# Nanobody design against ribosomal protein L7A

An arginine on a helix marks this site on large subunit ribosomal protein L7A from *Candidatus* Fimimonas, offering both a positive charge and a long aliphatic stem. Nearby lie several hydrophobic side chains and an acidic loop.

Target sequence: MDNNTERTVVGKKQILRFTKANELKRIRIATDADADYVRAIVSVAKAHNVPVETEDTMEQIAHRYGIDVPCGAVGFLK

Starting nanobody: QVKLEESGGGLVQAGGSLRLSCAASGRTFSIYIMGWFRQTPGKERELVAAIYWIVGRTHYADSVKGRFTISRDNAKSTVYLQMNSLKPEDTAVYYCAALSLLSGDWYWGPGTQVTVSS

Here is the predicted structure of the unmutated complex.
């Protein structure tokens, strides 16, 4: 997966906002995110027909995007 | 949808051991977390142990740390709960649960009784 050439948003707040606006083509959820966090994103993604995938841990996402704290999800912009 | 079936419950004396198994069937490719919850009459269902399906990371309730071990066999879509040093307080119905990425819902097994006598 080539994450450095695609435009992204990170974090629950941004992902929920952009999903509801139909601006995401897919969402990657970390392999180790909190269950309630995952349920919230999957629920909204399902309601808006946005595919969900898993690949990276929260730490790997944080490292890749330069975020100070563990990051549970990445949204990929249309 | 995911269907869960527990086994391995029963009666055991305090200090003894039991091993619970839970087999998942159906859309098992969608499993994100599997684990065990337990419930006694009049109380809410509580988390006992969980395992993140892909990475294998585990989580335990404080009351069972050091005594219970969760493990998985991905090829069989099965999780196990090894329960050692059992106490009467561990007496409960144990429910297998799985969180699906396809639905965002928890799926539950019918439960298996564990009774620890003093």

All structures and binding outcomes here are computational estimates, and none has been measured. Numbering is sequential along each chain and follows no antibody scheme. Every mutation is in the nanobody, and each step is compared with the parent sequence, the best design up to that point.

## Step 1: I33W/Y52M/S103Q/W106Q

Binder Ile33 rests on target Ala35, Tyr52 on target Asp32 and Ala33, and Trp106 on target Arg39, while Ser103 grazes target Val42 and Lys46. Predicted affinity falls sharply. No reliable binding pose emerges, and the four mutations cannot be judged separately.

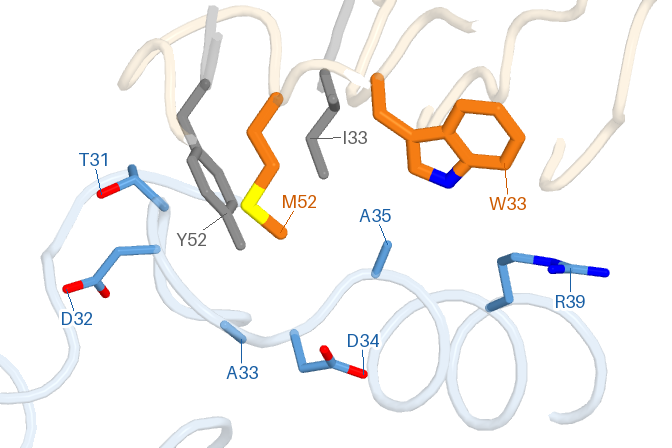
Y52M and I33W near target Thr31 to Ala35 and Arg39, with old side chains gray, new ones orange and target residues blue. These views use one predicted model apiece and draw its polar contacts as dashes; the description keeps to bonds found in a majority of the models.

## Step 2: I33F/Y52H/V55F/G104Y

Ile33 and Tyr52 change again, along with Val55, which touches target Thr31, and Gly104, whose backbone hydrogen-bonds to target Arg39. The predicted effect is strongly negative. The model cannot place this variant with confidence, so the cause stays open.

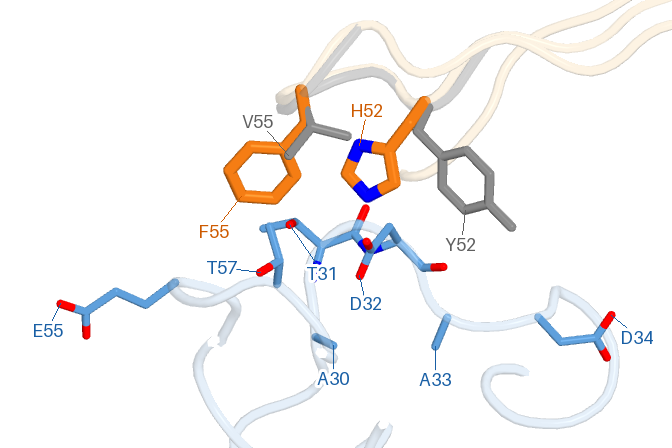
Y52H and V55F overlaid on the parent pose, near target Ala30 to Asp34.

## Step 3: V55D

Val55, in CDR2 against target Thr31, alone becomes aspartate. Predicted affinity decreases greatly, with no dependable pose. A likely reason is repulsion between the new carboxylate and nearby target Asp32.

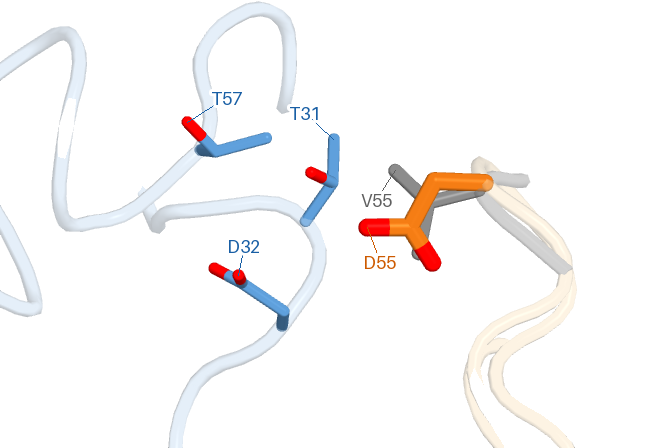
V55D overlaid on the parent pose, beside target Thr31, Asp32 and Thr57.

## Step 4: V55I/R57I/S103A

Val55 contacts target Thr31, Arg57 forms a salt bridge with target Asp32, and Ser103 skims the target helix. Predicted affinity rises, and this variant becomes the parent sequence.

Ile55 reaches both target Thr31 and Asp32, while Ile57 gives up the salt bridge and Ala103 only brushes target Lys46. Target Arg39 exchanges its hydrogen bond to binder Gly104 for a salt bridge with binder Asp105. The wider packing or the new charge pair may help, but no mutation is isolated.

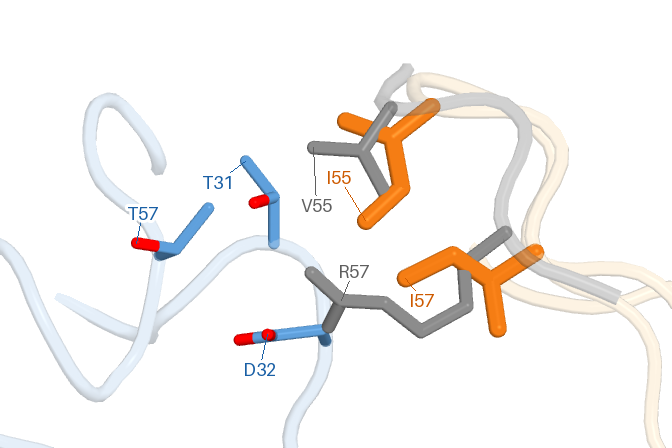
V55I and R57I beside target Thr31, Asp32 and Thr57.

## Step 5: Y52H

Tyr52 in CDR2 lies against target Asp32 and Ala33 and hydrogen-bonds to the latter's backbone. The histidine variant badly underperforms in silico and has no trustworthy pose. The shorter side chain probably cannot reproduce both the packing and the hydrogen bond.

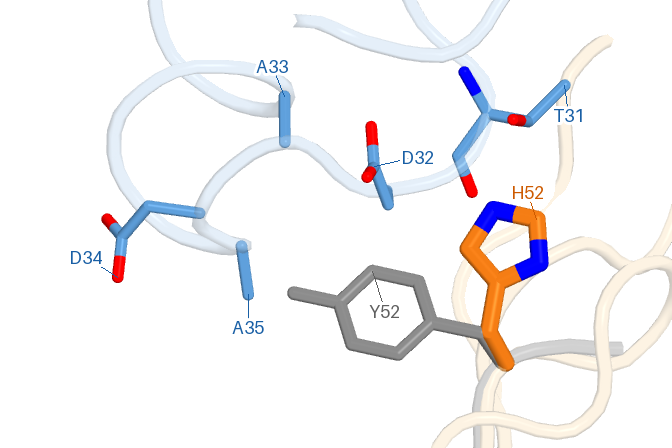
Y52H overlaid on the parent pose, beside target Thr31 to Ala35.

## Step 6: Y32F/I54V/G104N

Tyr32 in CDR1 nestles among target Ile29, Thr31 and Val38, hydrogen-bonding to the target backbone at Ala30, Asp32 and Ala33. Ile54 touches target Thr31, and Gly104 skirts the target helix.

Predicted affinity falls steeply, and the pose becomes uncertain. Loss of the tyrosine hydroxyl is a plausible cause, though the other mutations may contribute.

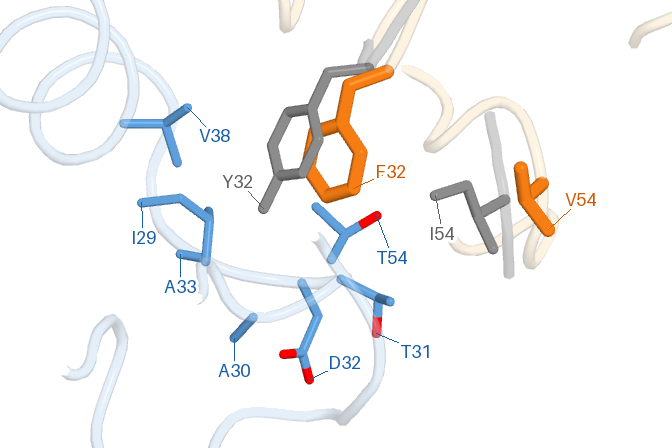
Y32F and I54V overlaid on the parent pose, among target Ile29 to Ala33, Val38 and Thr54.

## Step 7: Y52F/I55N/A103D

Tyr52 and Ile55 cover the target loop from Thr31 to Ala33, while Ala103 just reaches target Lys46. A large decrease in predicted affinity follows, with no convincing pose. Phenylalanine lacks the hydroxyl for the backbone hydrogen bond, which may matter, but the two polar substitutions confound that reading.

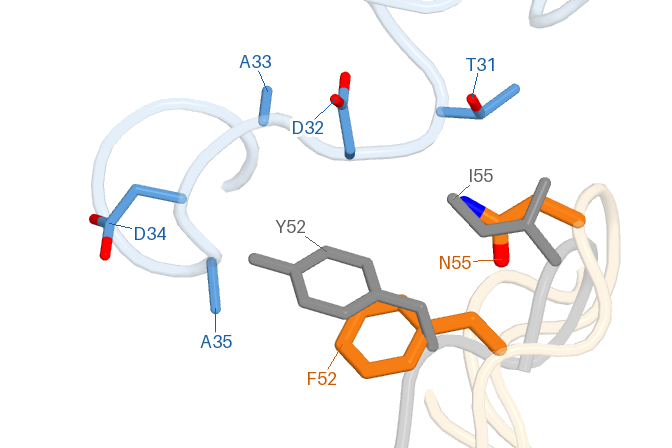
Y52F and I55N beside target Thr31 to Ala35.

## Step 8: L101I

Leu101 in CDR3 makes only glancing contact with target Val38, Val42 and Thr54. Predicted affinity increases with isoleucine, and the mutation is carried forward.

Ile101 settles against target Val42 and Thr54, although binder Tyr32 loses contact with target Ile29. Leucine and isoleucine are the same size, so branching closer to the backbone probably fits this largely nonpolar patch better.

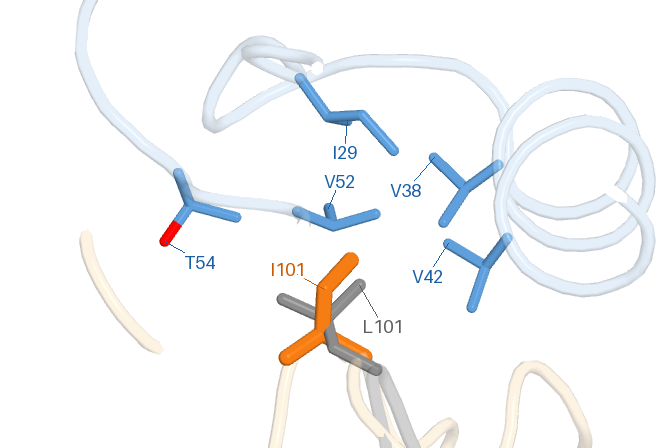
L101I among target Ile29, Val38, Val42, Val52 and Thr54.

## Step 9: F29S

Phe29 in CDR1 has no lasting contact with the target. Predicted affinity is essentially unchanged, so the parent sequence stays. Ser29 does not engage the target either, which likely explains the indifference, although binder Tyr32 regains target Ile29.

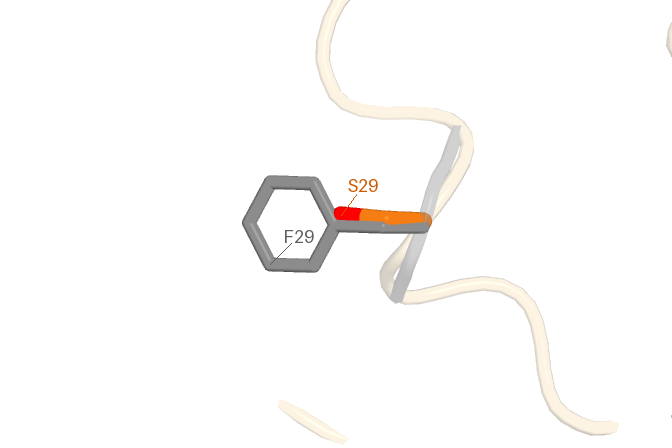
F29S, with no target residue close enough to be drawn.

## Step 10: F29S/I55G/L102S/W106Y

Phe29 is off the interface, Ile55 meets target Thr31 and Asp32, Leu102 brushes target Val42 and Lys46, and Trp106 leans on target Arg39. The variant outperforms the parent sequence in silico and replaces it.

Ser102 makes a backbone hydrogen bond to target Lys46, Tyr106 stays against target Arg39, and Gly55 lets go of the loop. Binder Leu99 shifts from target Ala35 to Val38, and Tyr32 recovers target Ile29. The new hydrogen bond may contribute, though credit cannot be assigned. Packing at binder position 55 appears dispensable here.

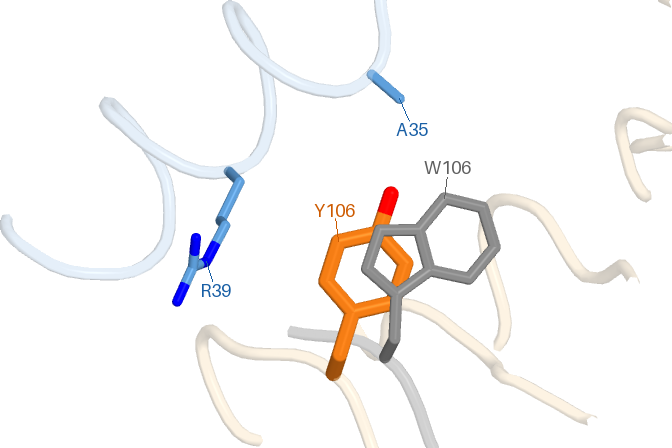
W106Y beside target Ala35 and Arg39.

## Step 11: Y32F/I54R/I57R/Y106F

Tyr32 bonds to the target loop's backbone, Ile54 touches target Thr31, Ile57 grazes target Asp32, and Tyr106 lies on target Arg39. Predicted affinity decreases markedly.

Phe32 keeps target Thr31 and Val38 but loses target Ile29, Thr54 and the backbone hydrogen bonds. Arg54 and Arg57 bond to the target backbone at Thr54 and Asp32 respectively, and Phe106 preserves its contact. As in step 6, the missing hydroxyl at position 32 is the leading suspect, and the new bonds apparently do not compensate.

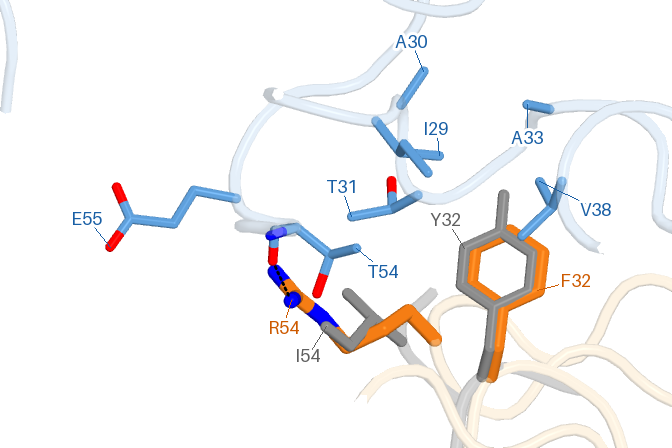
Y32F and I54R near target Ile29 to Thr31, Ala33, Val38, Thr54 and Glu55.

## Step 12: Y52I

Tyr52, still against target Asp32 and Ala33, becomes isoleucine. The predicted effect is heavily negative, leaving no well-defined pose. Taken with step 5, this suggests that neither a smaller polar ring nor aliphatic bulk replaces tyrosine's reach and hydroxyl.

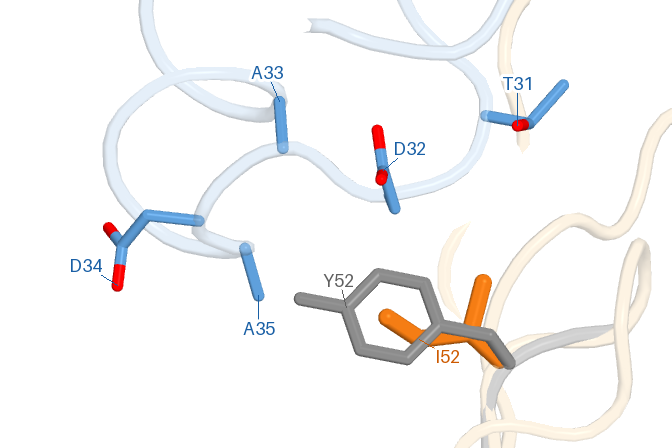
Y52I overlaid on the parent pose, beside target Thr31 to Ala35.

## Step 13: I101Q

Ile101 now sits against target Val42, Val52 and Thr54. With glutamine, predicted affinity falls far below that of the parent sequence. No reliable contacts can be read, but a polar amide is probably costly to bury against valines.

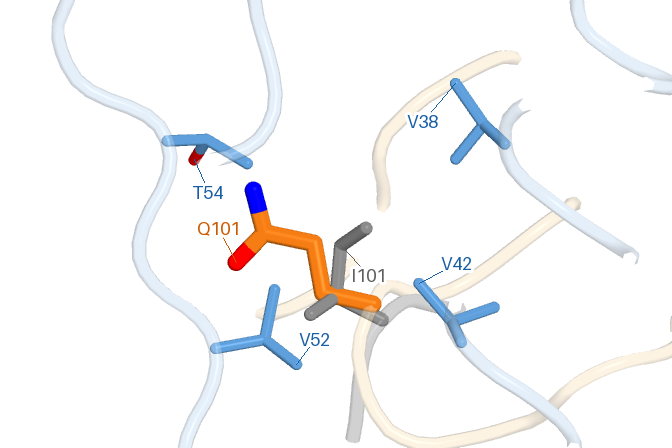
I101Q overlaid on the parent pose, among target Val38, Val42, Val52 and Thr54.

## Step 14: Y32S/I33T/S102T

Tyr32 grips the target loop, Ile33 covers target Ala35, and Ser102 bonds through its backbone to target Lys46. This variant underperforms by a wide margin in silico and lacks a credible pose. Smaller, polar side chains plausibly strip CDR1 of its packing, although S102T may also play a part.

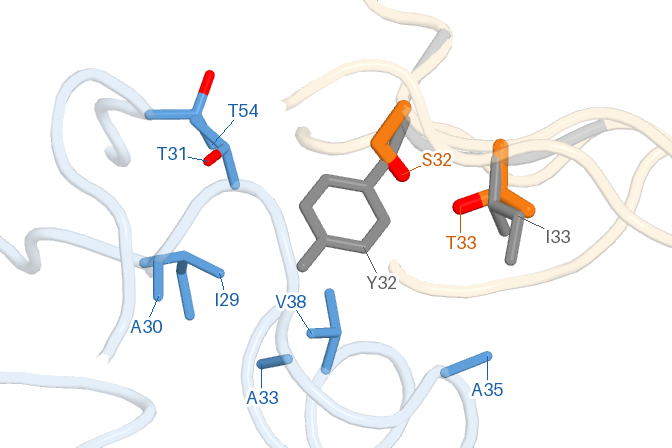
Y32S and I33T overlaid on the parent pose, near target Ile29 to Thr31, Ala33, Ala35 and Val38.

## Step 15: L99Y

Leu99 in CDR3 fits against target Val38 and Arg39. Predicted affinity decreases sharply. Tyr99 keeps only the arginine contact, while binder Tyr32, Ile33 and Ile101 lose target Ile29, Ala35 and Thr54 respectively. The larger ring seems to wedge neighboring contacts apart.

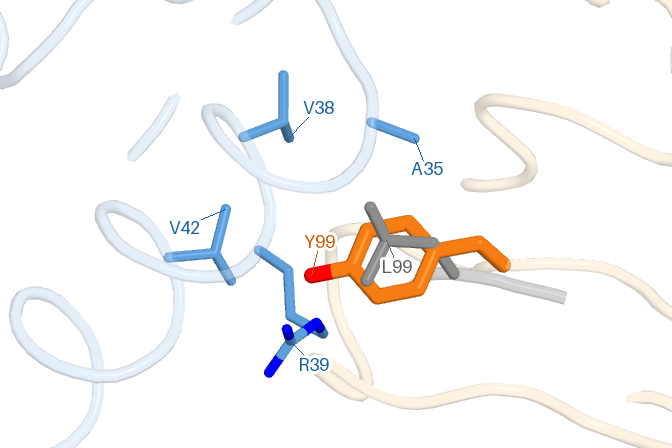
L99Y beside target Ala35, Val38, Arg39 and Val42.

## Step 16: Y52R/I101Q/S102E

Tyr52 holds the target loop, Ile101 occupies the target's valine patch, and Ser102 bonds to target Lys46. The predicted effect is strongly negative, with no secure pose. I101Q is already damaging alone in step 13, and replacing Tyr52 probably adds to the cost.

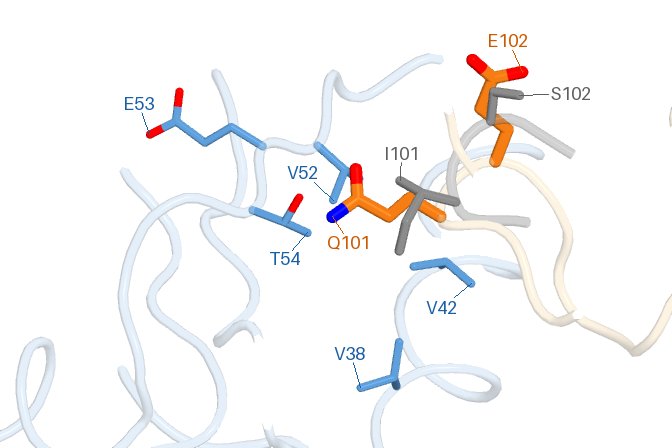
I101Q and S102E overlaid on the parent pose, near target Val38, Val42 and Val52 to Thr54.

## What the predictions favor

The best design comes from step 10: QVKLEESGGGLVQAGGSLRLSCAASGRTSSIYIMGWFRQTPGKERELVAAIYWIGGITHYADSVKGRFTISRDNAKSTVYLQMNSLKPEDTAVYYCAALSISAGDYYWGPGTQVTVSS

It differs from the start by F29S/V55G/R57I/L101I/L102S/S103A/W106Y, accumulated in steps 4, 8 and 10. Its predicted affinity is far higher, and its interface is modelled with confidence.

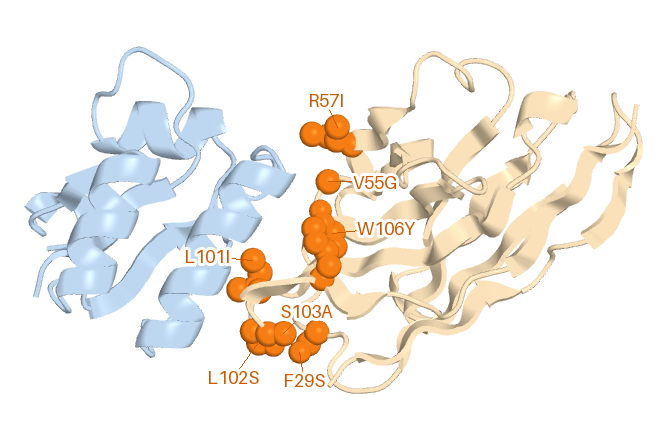
The final complex, with the target pale blue, the binder pale orange and side chains that differ from the start as orange spheres.

At the target's acidic loop, the predictions favor binder Tyr32 and Tyr52, whose rings pack while their hydroxyls bond to the backbone. Single mutations support Tyr52, whereas the case for Tyr32 rests on combinations. Binder Ile33 and Ile54 add nonpolar contacts with target Ala35 and Thr31.

Along the helix, they favor well-fitted aliphatic side chains: binder Leu99 against target Val38 and Arg39, and Ile101 against target Val42, Val52 and Thr54. Target Arg39 also takes an aromatic ring from binder position 106 and a salt bridge from Asp105, while target Lys46 bonds to the backbone of binder Ser102.

The predictions argue against replacing either loop-binding tyrosine, and against aspartate at binder position 55, a bulky ring at 99 or a polar amide at 101.